Lecture notes: editing a nanobody against a clostridial DNA-binding protein

The target, a DNA-binding protein from Clostridia, poses a mixed chemical problem. Its binding site sets lysines and an arginine close to acidic side chains, with tyrosines and aliphatic residues between them. A binder must therefore match charge in some places and bury greasy or aromatic surface in others. All structures and outcomes below were computed; none was measured in a laboratory.

The target sequence: MNYMKTGNTYILRIDRGEDIVKAVNDFCRLENITLGSLSGLGAVDSAKLGLYSIEKQEYIVNEFEGEYEITSLIGNITTKDSIPYIHMHMTISDITGAVMGGHLSEARVAVTCEIVIRTAEGTIEREPDPVIGINMMVFPESSL

The starting nanobody: EVQLVESGGGLVQAGGSLRLSCVASGIDVAFDTLAWYRQPPGNERDWVATIFSEYAIYADSVKGRFTVSRDNAKNTLYLQMNSLEPEDTATYYCWDEYDKIWGQGTLVTVSS

A model of the two together, with the target as the first chain:
């Protein structure tokens, strides 16, 4: 992986054979990125994309192996237990142009993955929601 | 270098509970994908559970009975096993998905 920082923006290139989730998590930890957004595109040859079932209170994970374009990669960066917490969704397309997507759990870069991270000052902490069962953003006392 | 060391196995009665530990070094358990596998006597290793950075998934045979968690301060992955059955008898292994590293295993025996 290689990167450049300019102002509040990081430009990342994740290389063939690297995992997107691991690379972004390691990077946000290294650079202490605690609040921001990300977007990206590229190609993967393996992906695990999930959907949270409220009824079952679990993720249902679909596994994909083959040649895929990353047609969208979006996410945000917050904190949980005062460390970076990266939340990403991805859509991929196959050789026929069929599109599938979900919550990004794992994906291996096939060619390149190019990511832009935009940072902001401050923090938003996450906590497990006792009803929904996922880590939800918790906002400071309202400043409205 | 990455190392995984399992502990907490032992003999337990059916219906009992046990907590396994996997102490990691060379990785940060908070950011890695880790898993539990088990190998029943004379059988292949079966997947039990995987914990991603944000959530965990479970094999159907253990859903509602087993829970994966981690303690980031101790760099440790846990497997809480409740309502144990004789079919849960196996050597339990910790697995690092990114580094392709197994622990050495801990034996769990569930007696009727």
């Amino acid at each position: 992986m290689n990167y450049m920082k300019t102002g509040n923006t990081y430009i990342l290139r994740i290389d063939r054979g690297e995992d997107i989730v691991k690379a972004v998590n390691d990077f946000c930890r290294l650079e202490n990125i605690t609040l921001g957004s990300l977007s990206g595109l590229g190609a993967v040859d393996s992906a695990k994309l999930g959907l949270y079932s409220i009824e079952k209170q679990e993720y249902i994970v679909n596994e994909f192996e083959g040649e895929y374009e990353i047609t969208s990669l979006i996410g945000n960066i917050t904190t949980k237990d005062s460390i970076p917490y990266i939340h990403m969704h991805m859509t991929i397309s196959d050789i026929t142009g069929a599109v599938m997507g979900g919550h990004l759990s794992e994906a291996r870069v096939a060619v390149t993955c190019e990511i832009v991270i935009r940072t902001a000052e401050g923090t938003i902490e996450r906590e497990p929601d006792p009803v929904i069962g996922i880590n939800m953003m918790v906002f400071p006392e309202s400043s409205l | 270098e990455v190392q995984l060391v399992e502990s907490g196995g032992g003999l337990v009665q059916a219906g009992g509970s046990l907590r396994l530990s996997c102490v990691a070094s060379g990785i940060d358990v908070a950011f890695d994908t880790l898993a539990w596998y088990r190998q029943p006597p004379g059988n292949e290793r079966d997947w039990v559970a995987t914990i991603f950075s944000e959530y965990a998934i479970y094999a159907d045979s253990v859903k509602g009975r087993f829970t994966v968690s981690r303690d980031n301060a101790k760099n440790t992955l846990y497997l809480q096993m409740n309502s144990l059955e004789p079919e849960d008898t196996a050597t339990y292994y910790c697995w690092d998905e990114y580094d392709k590293i197994w622990g050495q295993g801990t034996l769990v025996t569930v007696s009727s």

Residues are numbered sequentially along each chain. In the starting model, binder CDR1 placed D28 and D32 in salt bridges with target R29 and K22, while F31 lay against N25, R29 and I83. In CDR2, F52 covered K48, S105 and E106, E54 hydrogen-bonded to Y85 and H103, and Y55 met Y59, V61 and S105. In CDR3, Y98 reached D19, K22 and E106, and E97 sat near E106, which carries the same charge. This design was the first current lead.

1. With A56P in place, the target was predicted to be engaged better than by the starting design, so the edit was carried forward. Position 56 is in CDR2, and neither alanine nor proline held a steady contact with the target. Elsewhere, binder F31 gained packing on P84 and S53 a hydrogen bond to N25. Proline restricts a loop's backbone, so a steadier CDR2 is a possible reason, but the contacts do not prove it.

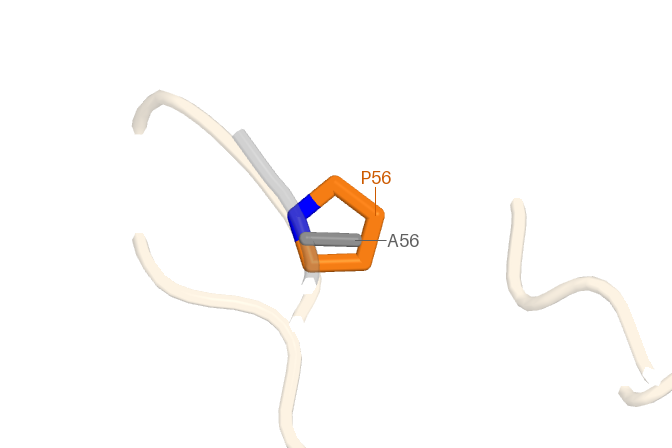
Close-up of A56P, old side chain gray and new one orange; target residues would be blue, but none is close enough to be drawn. Here and below, any dashes link polar atoms that lie close in one sampled model; a bond that most other predictions lack is treated as absent in the text.

2. The next variant was tagged F31Y, T33V and F52N; the binder was predicted to bind the target about as readily as before, and the lead stayed unchanged. In CDR1, Y31 kept the packing of F31 and added a hydrogen bond to the backbone of P84, while V33, like T33, only grazed E106. In CDR2, N52 gave up the packing of F52 on K48 and E106. The salt bridge from D32 to K22 also disappeared. Gains and losses may have offset each other.

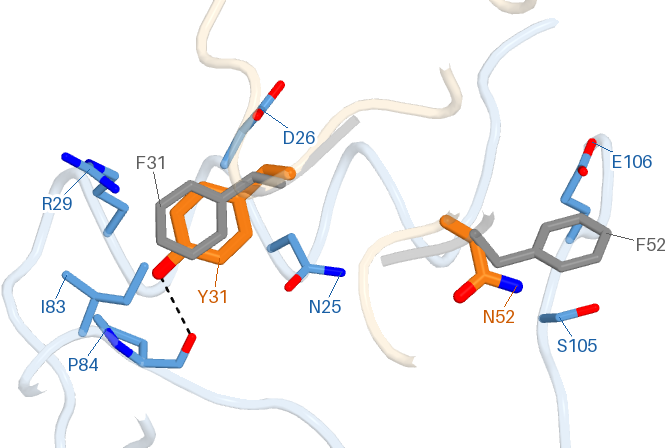
Close-up of F31Y and F52N, with target residues including N25, R29, P84 and S105.

3. The interaction made by the D28I and S53L variant was predicted to lose a great deal of strength against the current lead, and the edits were dropped. D28 in CDR1 had been touching R29 only lightly, and S53 in CDR2 had hydrogen-bonded to N25. The model no longer placed either new side chain with confidence. Leucine cannot replace serine's side-chain hydrogen bond, but that alone hardly explains so large a drop.

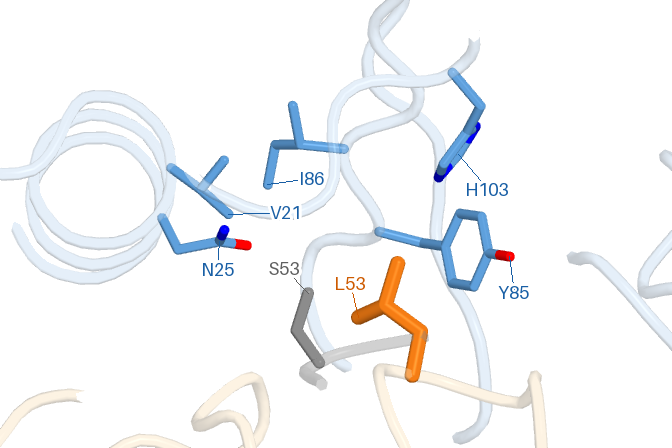
Close-up of S53L, with target residues including V21, N25, Y85 and H103.

4. For F31N, D32Y and Y55F, the model's verdict was a stronger interface with the target, and all three became part of the lead. N31 exchanged broad packing for hydrogen bonds to N25 and to the backbone of P84. Y32 lost the salt bridge to K22 but lay against that lysine, and no longer put a negative charge near D26. F55 gave up the hydrogen bond to S105 and kept its ring against Y59 and H103, adding Y52. A plausible reading is that relief from the D26 repulsion helped, though the three edits cannot be separated.

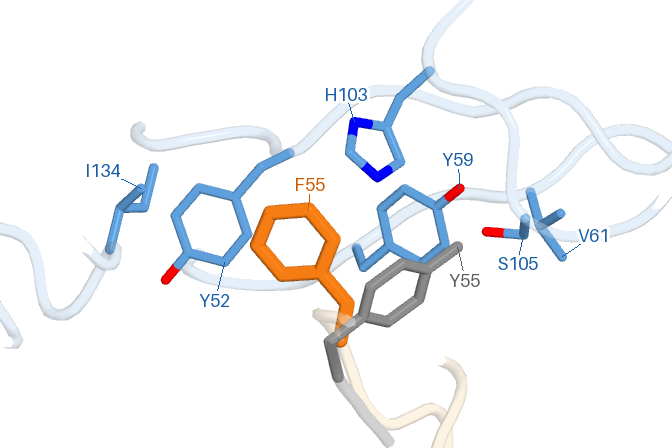
Close-up of Y55F, with target residues including Y52, Y59, H103 and S105.

5. The interface with the target after T33R was predicted to be far less stable, so T33 stayed. This CDR1 residue had been hydrogen-bonding to E106. Arginine's positive charge might seem a good partner for that glutamate, yet the model found no dependable placement for the variant. The contacts do not explain why; arginine's much greater bulk is one possible cause.

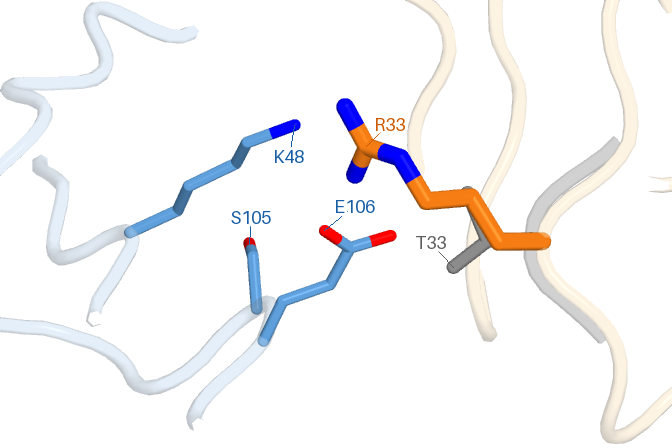
Close-up of T33R laid onto the earlier design's pose, with target residues K48, S105 and E106.

6. N31D, Y32K and F52S together were likely, relative to the current lead, strongly detrimental to binding the target in the model's estimate, and were not kept. N31 had hydrogen-bonded to N25 and the P84 backbone, Y32 had covered K22, and F52 had packed on K48, Y59, S105 and E106. Lysine at 32 would bring a positive charge towards K22, and serine at 52 offers far less surface than phenylalanine. Either could have contributed; the combination does not say which.

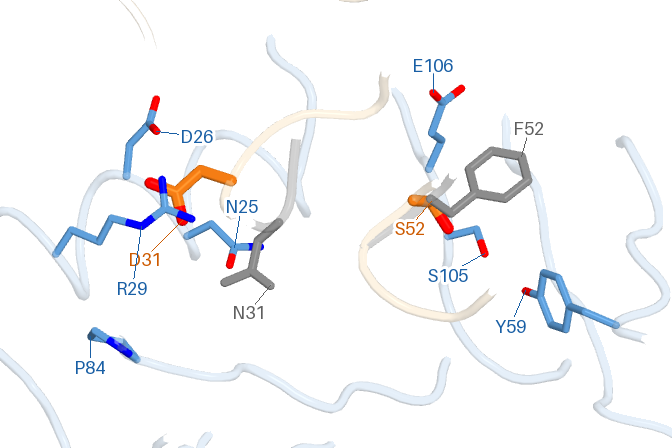
Close-up of F52S and N31D laid onto the earlier design's pose, with target residues including N25, Y59, P84 and E106.

7. With E97F in place, the target was predicted to be engaged far worse than by the current lead, and E97 was retained. This CDR3 glutamate sat near E106, so removing its charge might have been expected to ease repulsion. Instead, confidence in the binding pose was lost. Because this was a single edit, the drop belongs to it, perhaps because a large nonpolar ring suits this charged neighborhood poorly.

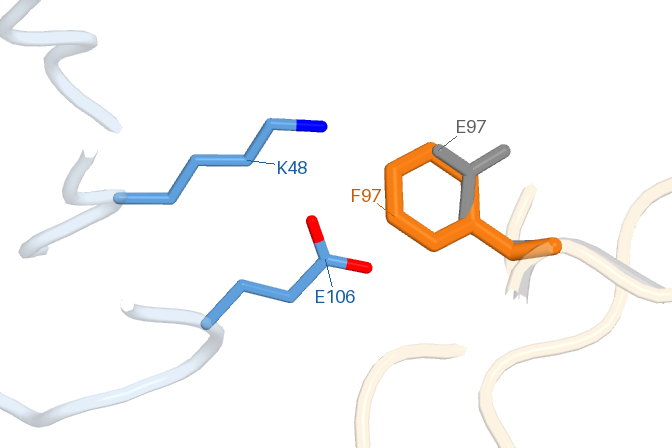
Close-up of E97F laid onto the earlier design's pose, with target residues K48 and E106.

8. The next variant was tagged T33H, S53W and E54N; the binder was predicted to bind the target much less readily, and the lead did not change. T33 had hydrogen-bonded to E106, and S53 had merely brushed V21. E54 had been busier, hydrogen-bonding to Y85 and H103 and packing around both. Asparagine is shorter and uncharged, so it may not have replaced those contacts, but the two accompanying edits leave the cause open.

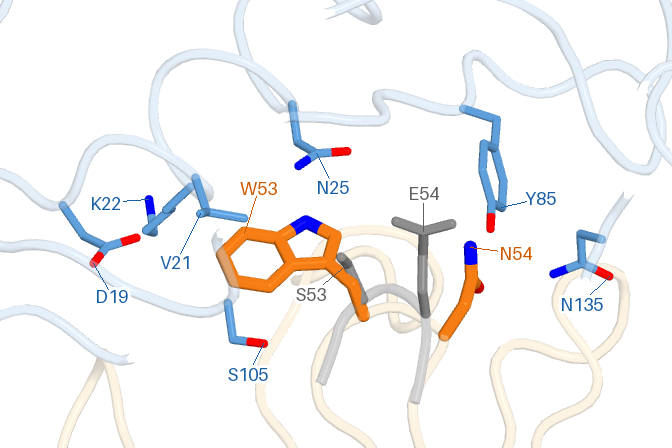
Close-up of E54N and S53W laid onto the earlier design's pose, with target residues including V21, N25, Y85 and N135.

9. The interaction made by the Y32N and F55I variant was predicted to lose much of its strength against the current lead, and neither edit was adopted. Y32 had covered K22, and F55 had packed on Y52, Y59 and H103. Both replacements removed an aromatic ring from a place where the ring had been in contact. That shared loss is a reasonable suspect, though it cannot be assigned to one position.

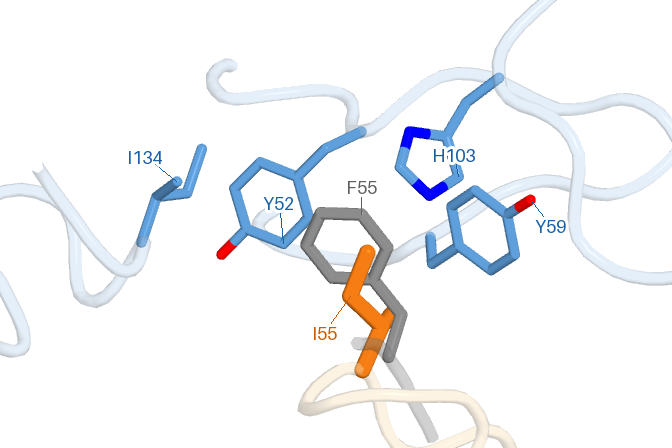
Close-up of F55I laid onto the earlier design's pose, with target residues Y52, Y59, H103 and I134.

10. For D28I and S53L, tried again now that positions 31, 32 and 55 had changed, the model's verdict was a stronger interface with the target, and both edits joined the lead. I28 gave up D28's salt bridge to R29 but packed on R29 and I83. L53 packed on Y85, where S53 had only brushed V21. Y32 now hydrogen-bonded to D26, though N31 lost its bond to N25. Added nonpolar contact may explain the gain; the same pair's earlier failure shows how much the surrounding sequence matters.

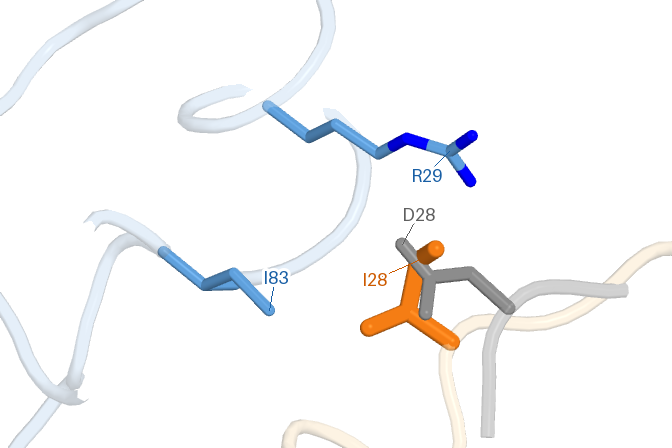
Close-up of D28I, with target residues R29 and I83.

11. The interface with the target after I28V and T33R was predicted to be more stable, and both edits were carried forward. V28 still packed on R29 but let go of I83. R33, which had failed alone on an earlier lead, now lay along K48 despite the like charge and hydrogen-bonded to S105. The backbone of A30 also gained a hydrogen bond to N25. The arginine's new contacts plausibly helped, but I28V came with it.

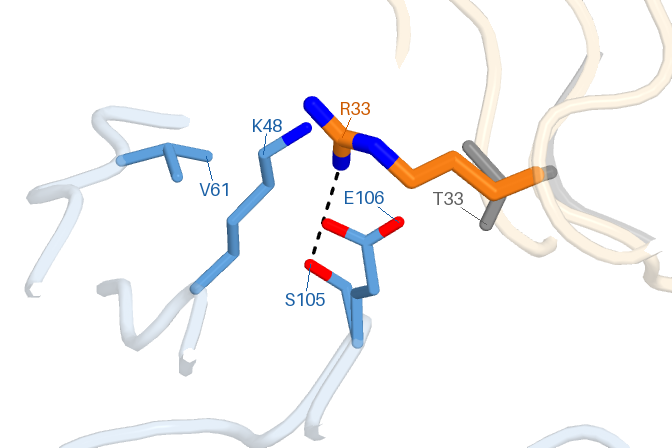
Close-up of T33R, with target residues K48, V61, S105 and E106.

12. F52I, L53V and P56N, all in CDR2, were likely, relative to the current lead, strongly detrimental to binding the target in the model's estimate, and were rejected. F52 had packed on V21, L104 and S105, and L53 on Y85, while P56 barely met Y59. Isoleucine and valine are still nonpolar but offer less surface, which may have mattered. Losing the proline may have mattered too.

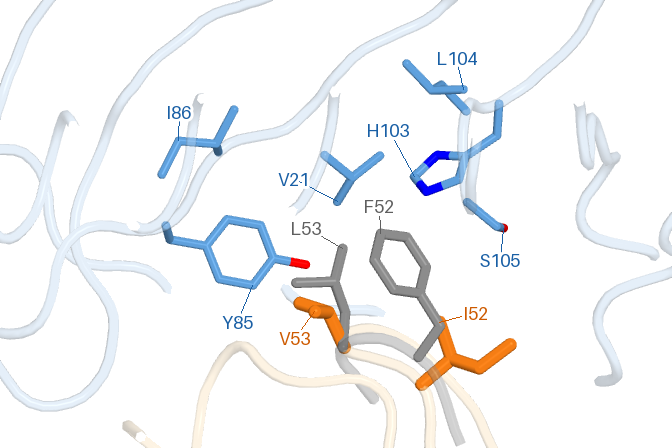
Close-up of L53V and F52I, with target residues including V21, Y85, L104 and S105.

13. With Y32Q, R33Y and P56Y in place, the target was predicted to be engaged far worse than by the current lead, which was kept. The binder shifted on the target, and none of the three new side chains held a steady contact. Gone were Y32's hydrogen bonds to K22 and D26, R33's bond to S105, the A30 backbone bond to N25 and D99's packing on K22. Such a broad shift hides which edit began it.

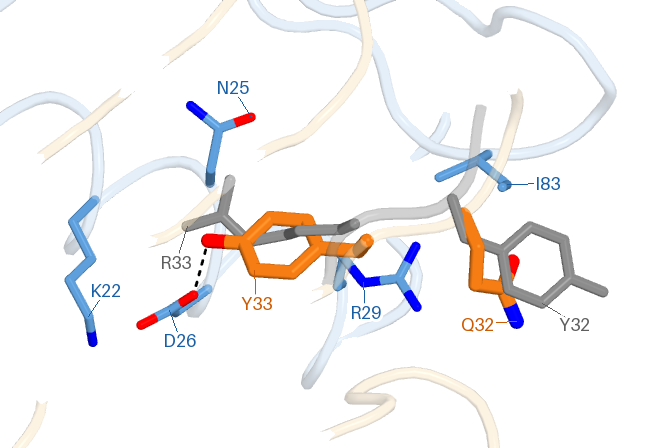
Close-up of R33Y and Y32Q, the old binder laid onto the new pose, with target residues including K22, N25, D26 and R29.

14. The next variant was tagged F55L; the binder was predicted to bind the target much less readily, so F55 stayed. This was a single edit, and F55 had been packing on Y52, Y59, H103 and I134. Leucine is nonpolar too, so greasiness alone seems not to be enough. The flat aromatic ring is the likelier requirement among these largely aromatic neighbors.

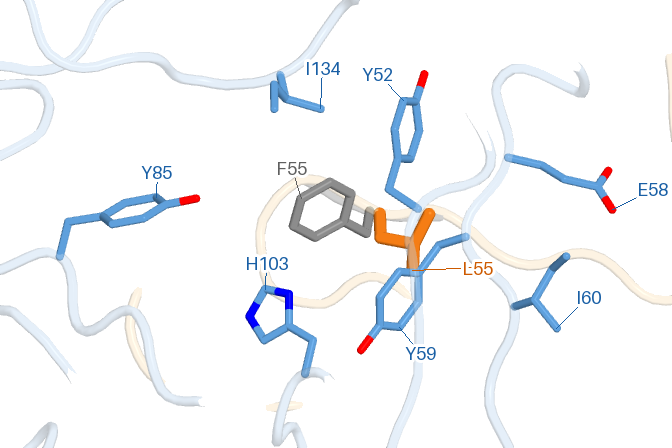
Close-up of F55L laid onto the earlier design's pose, with target residues including Y52, Y59, H103 and I134.

15. The interaction made by the Y32H, F55L and Y98F variant was predicted to lose much of its strength against the current lead, and nothing was carried forward. F55L had already proved costly alone in the model, so it may account for the whole drop. Y98F removed the hydroxyl of a CDR3 tyrosine that had hydrogen-bonded to the S105 backbone, and Y32 had bonded to K22 and D26. The effects of those two edits remain unknown.

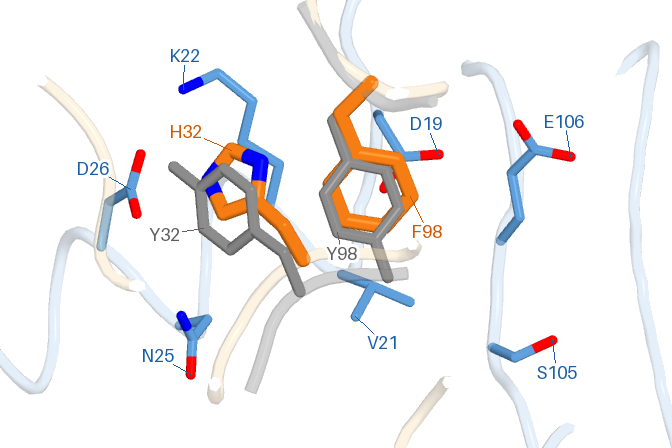
Close-up of Y98F and Y32H laid onto the earlier design's pose, with target residues including D19, K22, D26 and S105.

16. For F52P and L53I, the model's verdict was a much weaker interface with the target, and the lead stood. F52 had packed on V21, L104 and S105, and L53 on Y85. Proline lacks the aromatic ring and also constrains the loop, whereas isoleucine differs from leucine mainly in shape. The proline is the more drastic change, but the pair was not separated.

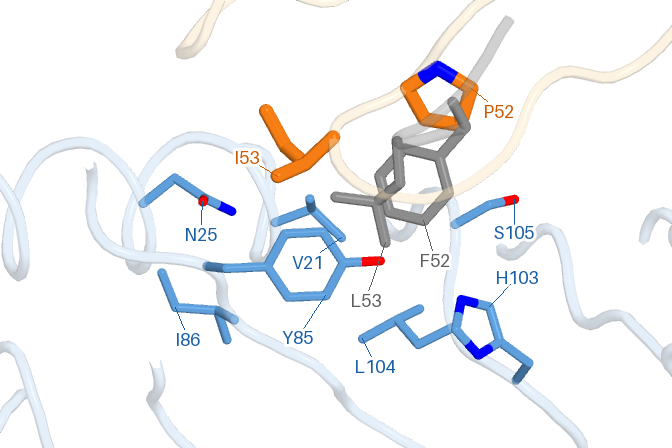
Close-up of F52P and L53I, with target residues including V21, Y85, L104 and S105.

17. The interface with the target after R33K and K100N was predicted to be far less stable, and the lead was left as it was. R33 had packed on K48 and hydrogen-bonded to S105, while K100 in CDR3 barely met E106. Lysine keeps the positive charge but has a smaller polar head than arginine, so charge alone may not suffice at 33. K100N could also have contributed.

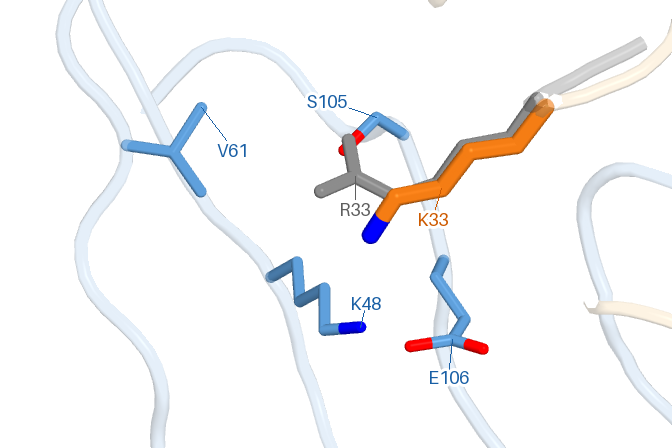
Close-up of R33K laid onto the earlier design's pose, with target residues K48, V61, S105 and E106.

The best design overall was therefore the variant from paragraph 11, predicted to be far better than the start. It carries D28V, F31N, D32Y, T33R, S53L, Y55F and A56P: EVQLVESGGGLVQAGGSLRLSCVASGIVVANYRLAWYRQPPGNERDWVATIFLEFPIYADSVKGRFTVSRDNAKNTLYLQMNSLEPEDTATYYCWDEYDKIWGQGTLVTVSS

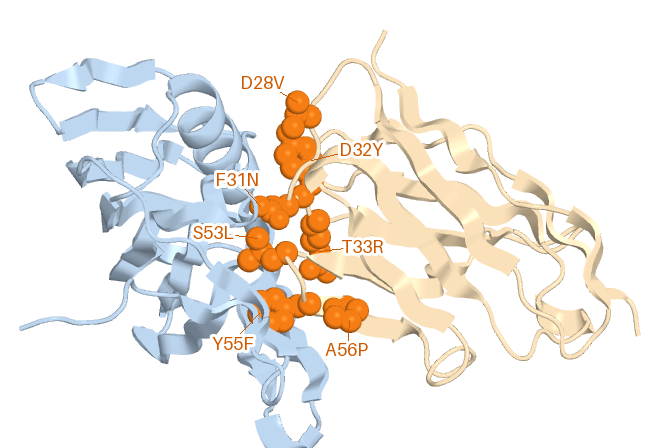
The whole final complex, target pale blue and binder pale orange, with the side chains that differ from the start as orange spheres.

What does this target want from a binder? The clearest prediction concerns position 55: an aromatic ring against Y52, Y59, H103 and I134, with phenylalanine favored and leucine costly on its own. E97 is the other well-isolated case. In the final model it forms a salt bridge with K48 despite nearby E106, and phenylalanine was a poor substitute. Proline at 56 helped when tested alone, without touching the target steadily.

Other preferences are less certain because edits came together. The predictions favor tyrosine at 32, between K22 and D26, and a small nonpolar residue at 28 beside R29. They also favor leucine at 53 against Y85, and arginine at 33 near K48 and S105. The benefits at 28, 53 and 33 appeared only after other positions had changed. N31, E54 and Y98 supply hydrogen bonds worth preserving, and D99 pairs with K22. F52 packs well in the final model, though asparagine there was tolerated in an early combination.

The predictions advise against trading the ring at 55 for an aliphatic chain or placing a bulky nonpolar group at 97. They also suggest retesting a failed edit once its neighbors have changed.